Side-chain changes in a minibinder against an Fe-S metabolism associated protein

The target is an Fe-S metabolism associated domain-containing protein, or possibly one domain of it. Its site combines a beta strand, neighbouring helices and a proline-rich N-terminal loop.

Target sequence: MSHPPPFDHPFGTALDRNALAERLEAAAGWEARNRLLVQLARELPPLPDAFRNDEYRVAGCESTAWIVTGWQDGRLLVAADSDSRIVKGLLALLLTAYHGRTPAELAGFDFEAWLASLGLQRFLTASRGNGLRAMARTIHDAIAEYSH

Starting minibinder, 93 residues: MVDLRKLSLEELIEWLVKNSIYHRRRLKDGEIKYMFIIMEKDEEKGKQIIERLRSLDREGKIEFTPVDLGEDYLDFAREKGVQMYELNVKILR

Structure prediction before any mutation:
Amino acid sequence: MSHPPPFDHPFGTALDRNALAERLEAAAGWEARNRLLVQLARELPPLPDAFRNDEYRVAGCESTAWIVTGWQDGRLLVAADSDSRIVKGLLALLLTAYHGRTPAELAGFDFEAWLASLGLQRFLTASRGNGLRAMARTIHDAIAEYSH
Amino acid sequence: MVDLRKLSLEELIEWLVKNSIYHRRRLKDGEIKYMFIIMEKDEEKGKQIIERLRSLDREGKIEFTPVDLGEDYLDFAREKGVQMYELNVKILR
Repeated sequence: MSHPPPFDHPFGTALDRNALAERLEAAAGWEARNRLLVQLARELPPLPDAFRNDEYRVAGCESTAWIVTGWQDGRLLVAADSDSRIVKGLLALLLTAYHGRTPAELAGFDFEAWLASLGLQRFLTASRGNGLRAMARTIHDAIAEYSH
Repeated sequence: MVDLRKLSLEELIEWLVKNSIYHRRRLKDGEIKYMFIIMEKDEEKGKQIIERLRSLDREGKIEFTPVDLGEDYLDFAREKGVQMYELNVKILR
């Protein structure tokens, strides 16, 4: 059985890192990759209203974004949303990287390096990069808290 | 089966962690806050969880806040034949 809301999205399970990399390789040029991010945003279900509040809001992100983390059987579950379409697409990438993984599988994982390896370095500029780092930090804080 | 109404706070948290999706975080004052998402086929067990949490709240051992689930959760619960709960529990002292 798939996970319940809010964790019932496809990123990290049905659409894993390899499947995402294949979609990005098929997207010729930066404009096609930008369109793919918009499409990923459309494929990410909205968070239920119960999670669209200050408790789950990402601090230090210029756009409004929410991240929910949870644990089941030693696996990290992640869900997210944003009012910004581009940020929502970036969150889909974040979920692909982290959702359904164990702390052991994520040991040494570098999200920014992974994005760079996919040719998405342009999303690591100033303002977007700061927001993305805040999003990744939220997840790594959850992993650290689980380990203690 | 275990009678959840008789569990200590510690035993209940251990059971919830094993039987839910959960988030745990340490607050600034050192208190621990949990969010649990529970899917439970047995309606009586769901009632026992709620009863025990309310009892511990009245004893001043936790702050317990059930979350009102929206239509999307209710539809999912109906489809899967389960009761669903989102429970926020702050451990006091």

Every structure and every shift in binding here comes from prediction, not measurement.

The first mutant changes binder Tyr22 to Lys, Met39 to Ile and Lys80 to Val. Modelled with the target, it seems a much weaker binder. Tyr22, on the first strand, pairs its backbone with target Trp71 and lies against that residue and target Tyr146; lysine instead forms a salt bridge with target Glu55. Ile39 still meets target Pro4 and Val80 reaches target Pro5, but the binder sits differently.

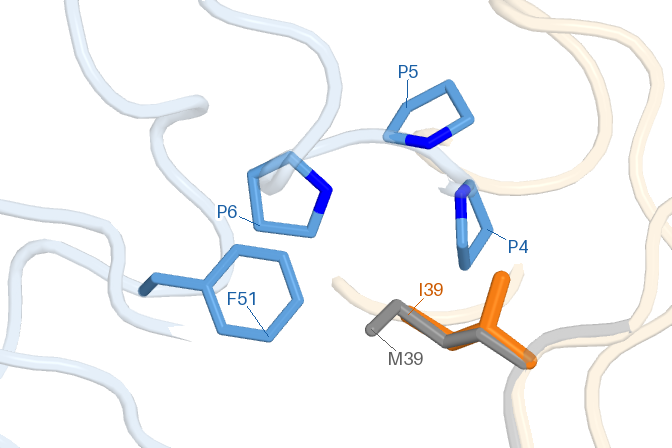
Met39 to Ile near target Pro4, Pro5 and Phe51, with the old binder superposed on the new pose, the old side chain gray, the new orange and target residues blue. Each close-up shows one of several predicted models, with close polar atoms joined by dashes; the text goes by what most predictions agree on, which may be fewer bonds.

The next mutant takes Ile21 to Gln, Tyr22 to Asp and His23 to Asn. Predicted binding heads sharply downward. In the parent sequence, Ile21 nestles among target Pro4, Phe7, Gly70, Gln72 and Leu77, while His23 hydrogen-bonds to target Thr69. The mutant cannot be placed reliably, perhaps because polar replacements suit this largely hydrophobic surface poorly.

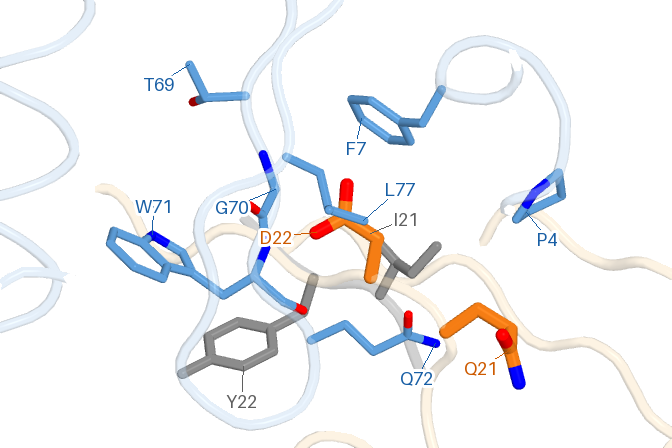
Tyr22 to Asp and Ile21 to Gln, overlaid on the earlier pose near target Phe7, Trp71 and Leu77.

With Arg24 to Leu, Arg25 to Lys and Met35 to Phe, computed binding goes far down. The first-strand arginines originally pair with target Glu145 and Glu55, respectively, and Met35, on the second strand, grazes target Phe51 and Tyr56. A lost charge or a crowding ring could be responsible, but no dependable pose emerges.

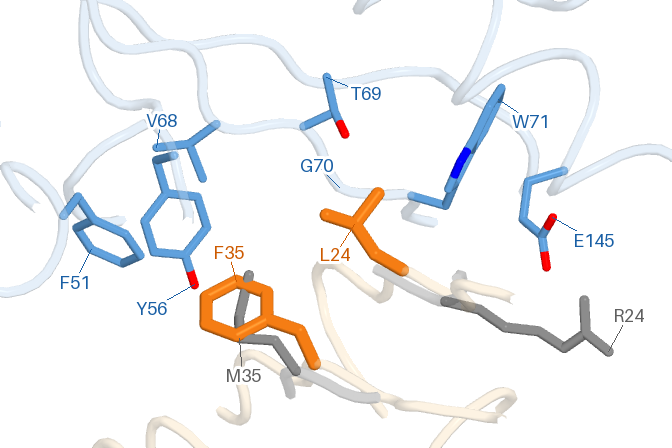
Arg24 to Leu and Met35 to Phe, overlaid on the earlier pose near target Phe51, Tyr56 and Glu145.

Once we change Tyr73 to Phe and Glu86 to Leu, binding is expected to increase greatly over the parent sequence. Position 73, on the third helix, gives up a hydrogen bond to the target Pro5 backbone, stays against target Pro5 and Pro48, and adds target Phe51. On the fourth strand, Leu86 replaces a carboxylate beside that same ring. Together they probably make a better hydrophobic match, and both are carried forward.

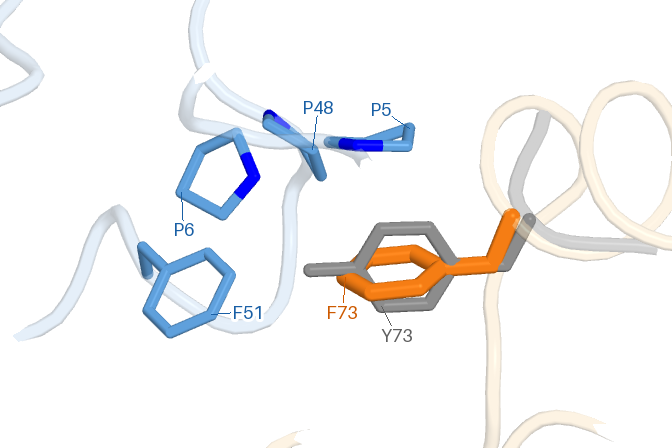
Tyr73 to Phe beside target Pro5, Pro48 and Phe51.

For Ile21 to Ser, Phe76 to Ser and Lys80 to Gln, the predicted outcome is a large loss of affinity. Ser21 keeps target Pro4 and hydrogen-bonds to target Gln72, but loses isoleucine's other partners. On the third helix, Ser76 abandons the ring's contacts with target His3, Pro4 and Pro5, and Gln80 holds nothing steadily. Lost nonpolar surface is the likely cost.

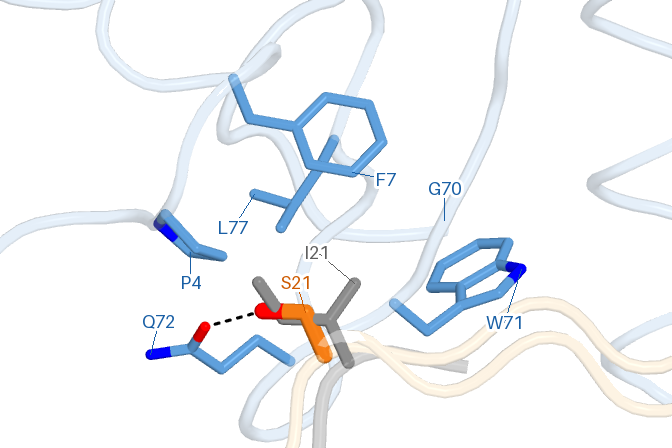
Ile21 to Ser among target Pro4, Phe7, Gln72 and Leu77.

The mutant with Asp72 to Ala and Phe76 to Tyr, modelled in the complex, seems about level as a binder. Asp72 only brushes target Pro5 and Pro48, so alanine has little to lose, and tyrosine covers the same residues as phenylalanine. The parent sequence stays.

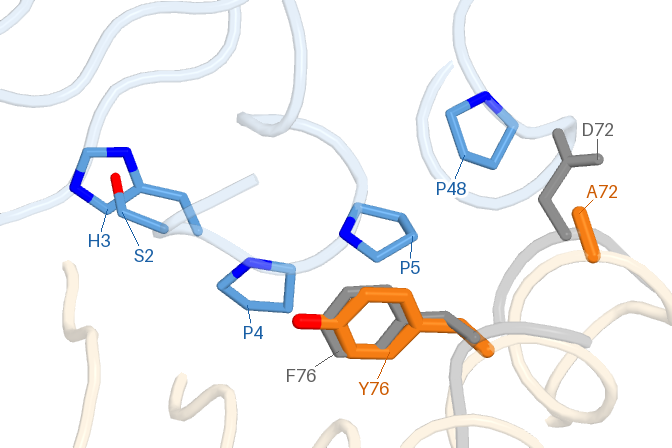
Phe76 to Tyr and Asp72 to Ala near target His3, Pro4, Pro5 and Pro48.

With Ser20 to Gly, Arg26 to Asn and Met35 to Asn, the predicted direction is downward. Loop position 20 still skims target Trp71 and Gln72, position 26 keeps its backbone hydrogen bond to target Glu145, and position 35 remains marginal. The contacts do not explain the decline.

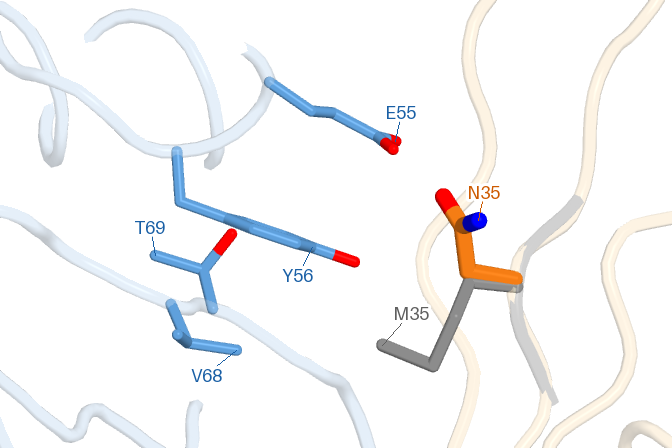
Met35 to Asn near target Glu55, Tyr56, Val68 and Thr69.

On changing Tyr22 to Ile and Leu86 to Tyr, computed binding goes down. Ile22 preserves the backbone pairing but loses the ring's packing against target Trp71 and Tyr146. Tyr86 leaves target Phe51 and hydrogen-bonds to the target Pro5 backbone. Either loss of aromatic contact could matter.

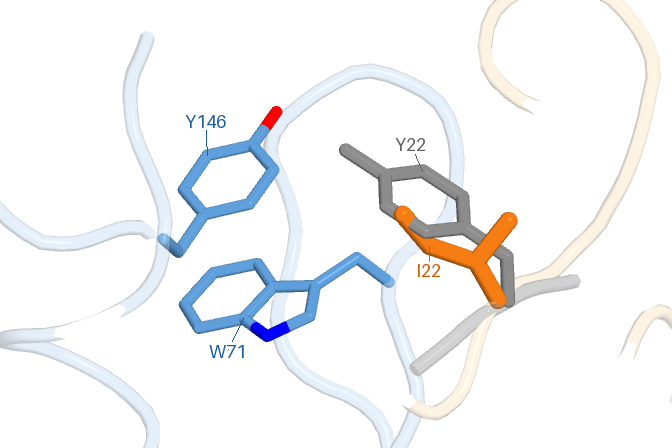
Tyr22 to Ile beside target Trp71 and Tyr146.

Given Arg24 to Asn and Phe73 to Tyr, binding is expected to fall far below that of the parent sequence. Position 24 trades a glancing contact with target Glu145 for a hydrogen bond to the target Thr69 backbone, and Tyr73 regains its bond to target Pro5. Meanwhile Ile21 loses target Phe7, Gly70 and Leu77, suggesting that the new bonds cannot pay for disturbed packing.

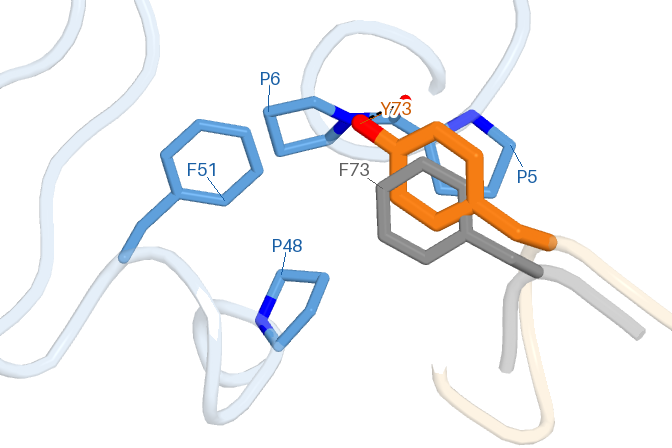
Phe73 to Tyr beside target Pro5, Pro48 and Phe51.

For Pro66 to Leu and Val67 to Ile, the prediction is essentially unchanged affinity. Position 66, on the third strand, has no lasting target contact either way, and loop position 67 merely grazes target Ala50 in both forms. Neither change is kept.

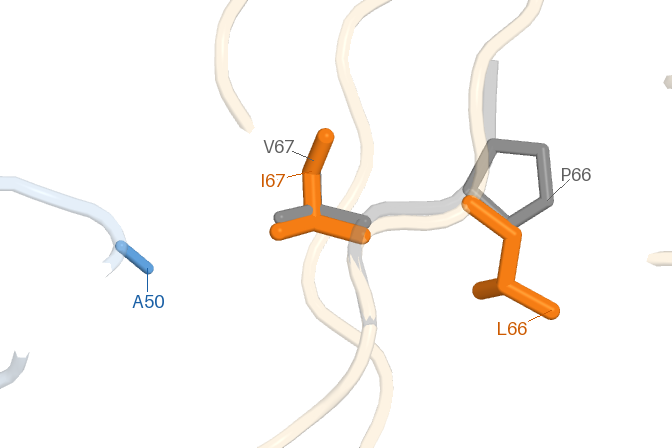
Val67 to Ile and Pro66 to Leu near target Ala50.

The mutant with Phe76 to Tyr and Leu92 to Ile seems, as modelled, no different in binding. Either ring lies along target His3, Pro4 and Pro5, and loop position 92 stays out of the interface. Again the parent sequence stands.

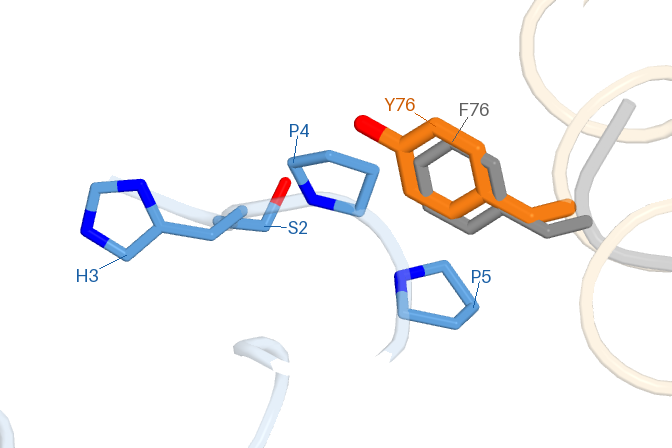
Phe76 to Tyr beside target Ser2, His3, Pro4 and Pro5.

Combining Phe64 to Leu, Asp68 to Pro and Phe76 to Tyr sends predicted binding upward. Tyr76 keeps the ring's packing and now hydrogen-bonds to the target Ser2 backbone. Positions 64 and 68, in the third strand and following loop, make no stable target contact before or after. Because the earlier Tyr76 mutants come out level, these two may help indirectly, perhaps with proline stiffening the loop, but no single change can take the credit. All three enter the parent sequence.

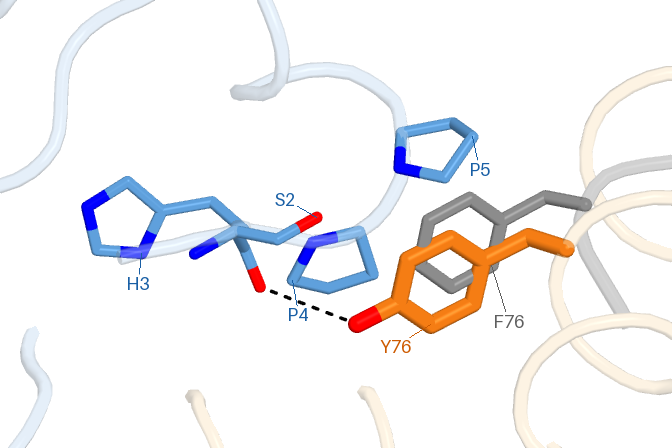
Phe76 to Tyr with target Ser2 through Pro5.

With Arg24 to Val, Asp72 to Thr and Leu86 to Ala, computed binding drops. Valine cannot keep the salt bridge that Arg24 makes with target Glu145 in this parent sequence. Ala86 no longer reaches target Phe51, and Phe73 loses that contact too, while position 72 stays peripheral. Both the missing charge and the thinner packing plausibly contribute.

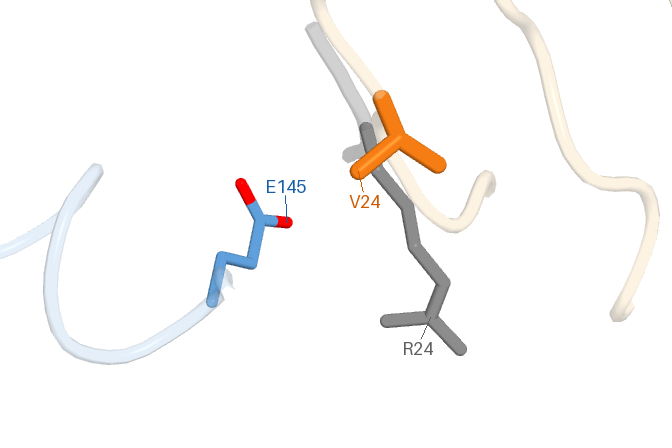
Arg24 to Val beside target Glu145.

After Ile37 to Val, Tyr76 to Phe and Lys80 to Glu, binding is expected to decrease relative to the parent sequence. The shorter Val37, on the second strand, loses target Phe7, and Phe76 lacks the hydrogen bond to target Ser2. Position 80 only skims that serine with either charge, so the first two changes look the likelier causes.

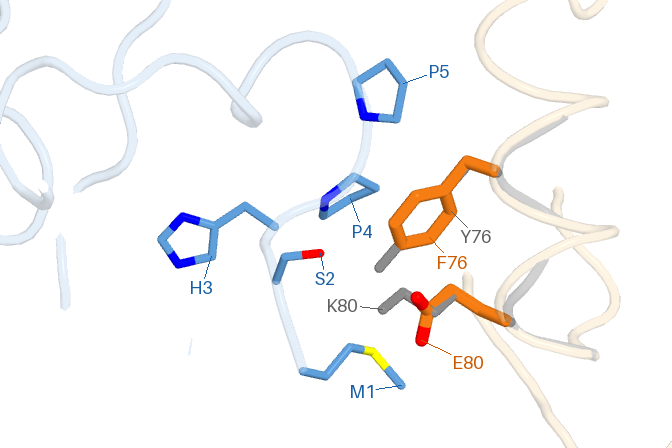
Tyr76 to Phe and Lys80 to Glu near target Met1 through Pro5.

For Tyr22 to Gly, Asp72 to Ala and Phe73 to Asn, the predicted result is a steep loss of affinity. Gly22 retains only the backbone bond with target Trp71. Asn73 hydrogen-bonds to the target Pro5 backbone but gives up target Pro48 and Phe51. Ala72 now rests on target Pro5, apparently too little to replace two rings.

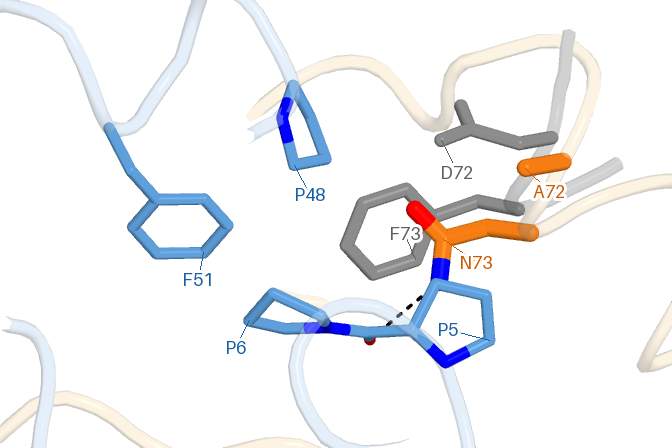
Phe73 to Asn and Asp72 to Ala near target Pro5, Pro48 and Phe51.

The best design overall carries Phe64 to Leu, Asp68 to Pro, Tyr73 to Phe, Phe76 to Tyr and Glu86 to Leu. It is predicted to bind far better than the start, with a confidently modelled interface.

Final sequence: MVDLRKLSLEELIEWLVKNSIYHRRRLKDGEIKYMFIIMEKDEEKGKQIIERLRSLDREGKIELTPVPLGEDFLDYAREKGVQMYLLNVKILR

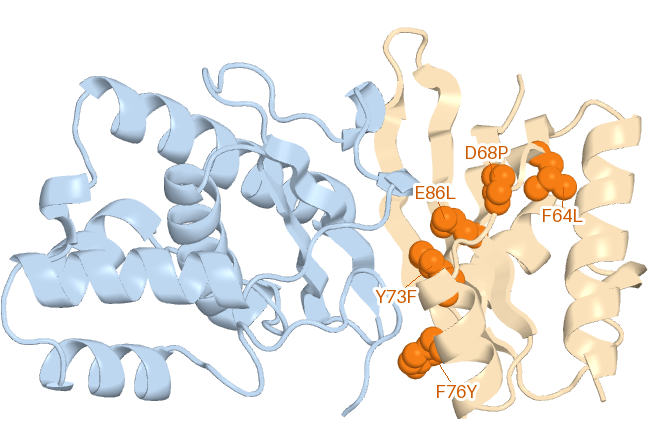
The whole final complex, with the target pale blue, the binder pale orange and side chains that differ from the start as orange spheres.

The predictions favor a binder whose first strand pairs with target Trp71, with hydrophobic Ile21 against target Phe7 and Leu77, aromatic Tyr22 against target Trp71 and Tyr146, and His23 bonding to target Thr69. Positive charges complement the target's acids: Arg24 for target Glu145, and Arg25 and Lys33 for target Glu55. Around target Phe51 they favor nonpolar Phe73 and Leu86, and along the target's N-terminal loop, Ile37, Met39 and a ring at 76, best as tyrosine alongside Leu64 and Pro68. Since the changes come in groups, these individual roles remain inferences. The pattern argues against small or polar replacements at the packing positions, even when they offer a new hydrogen bond.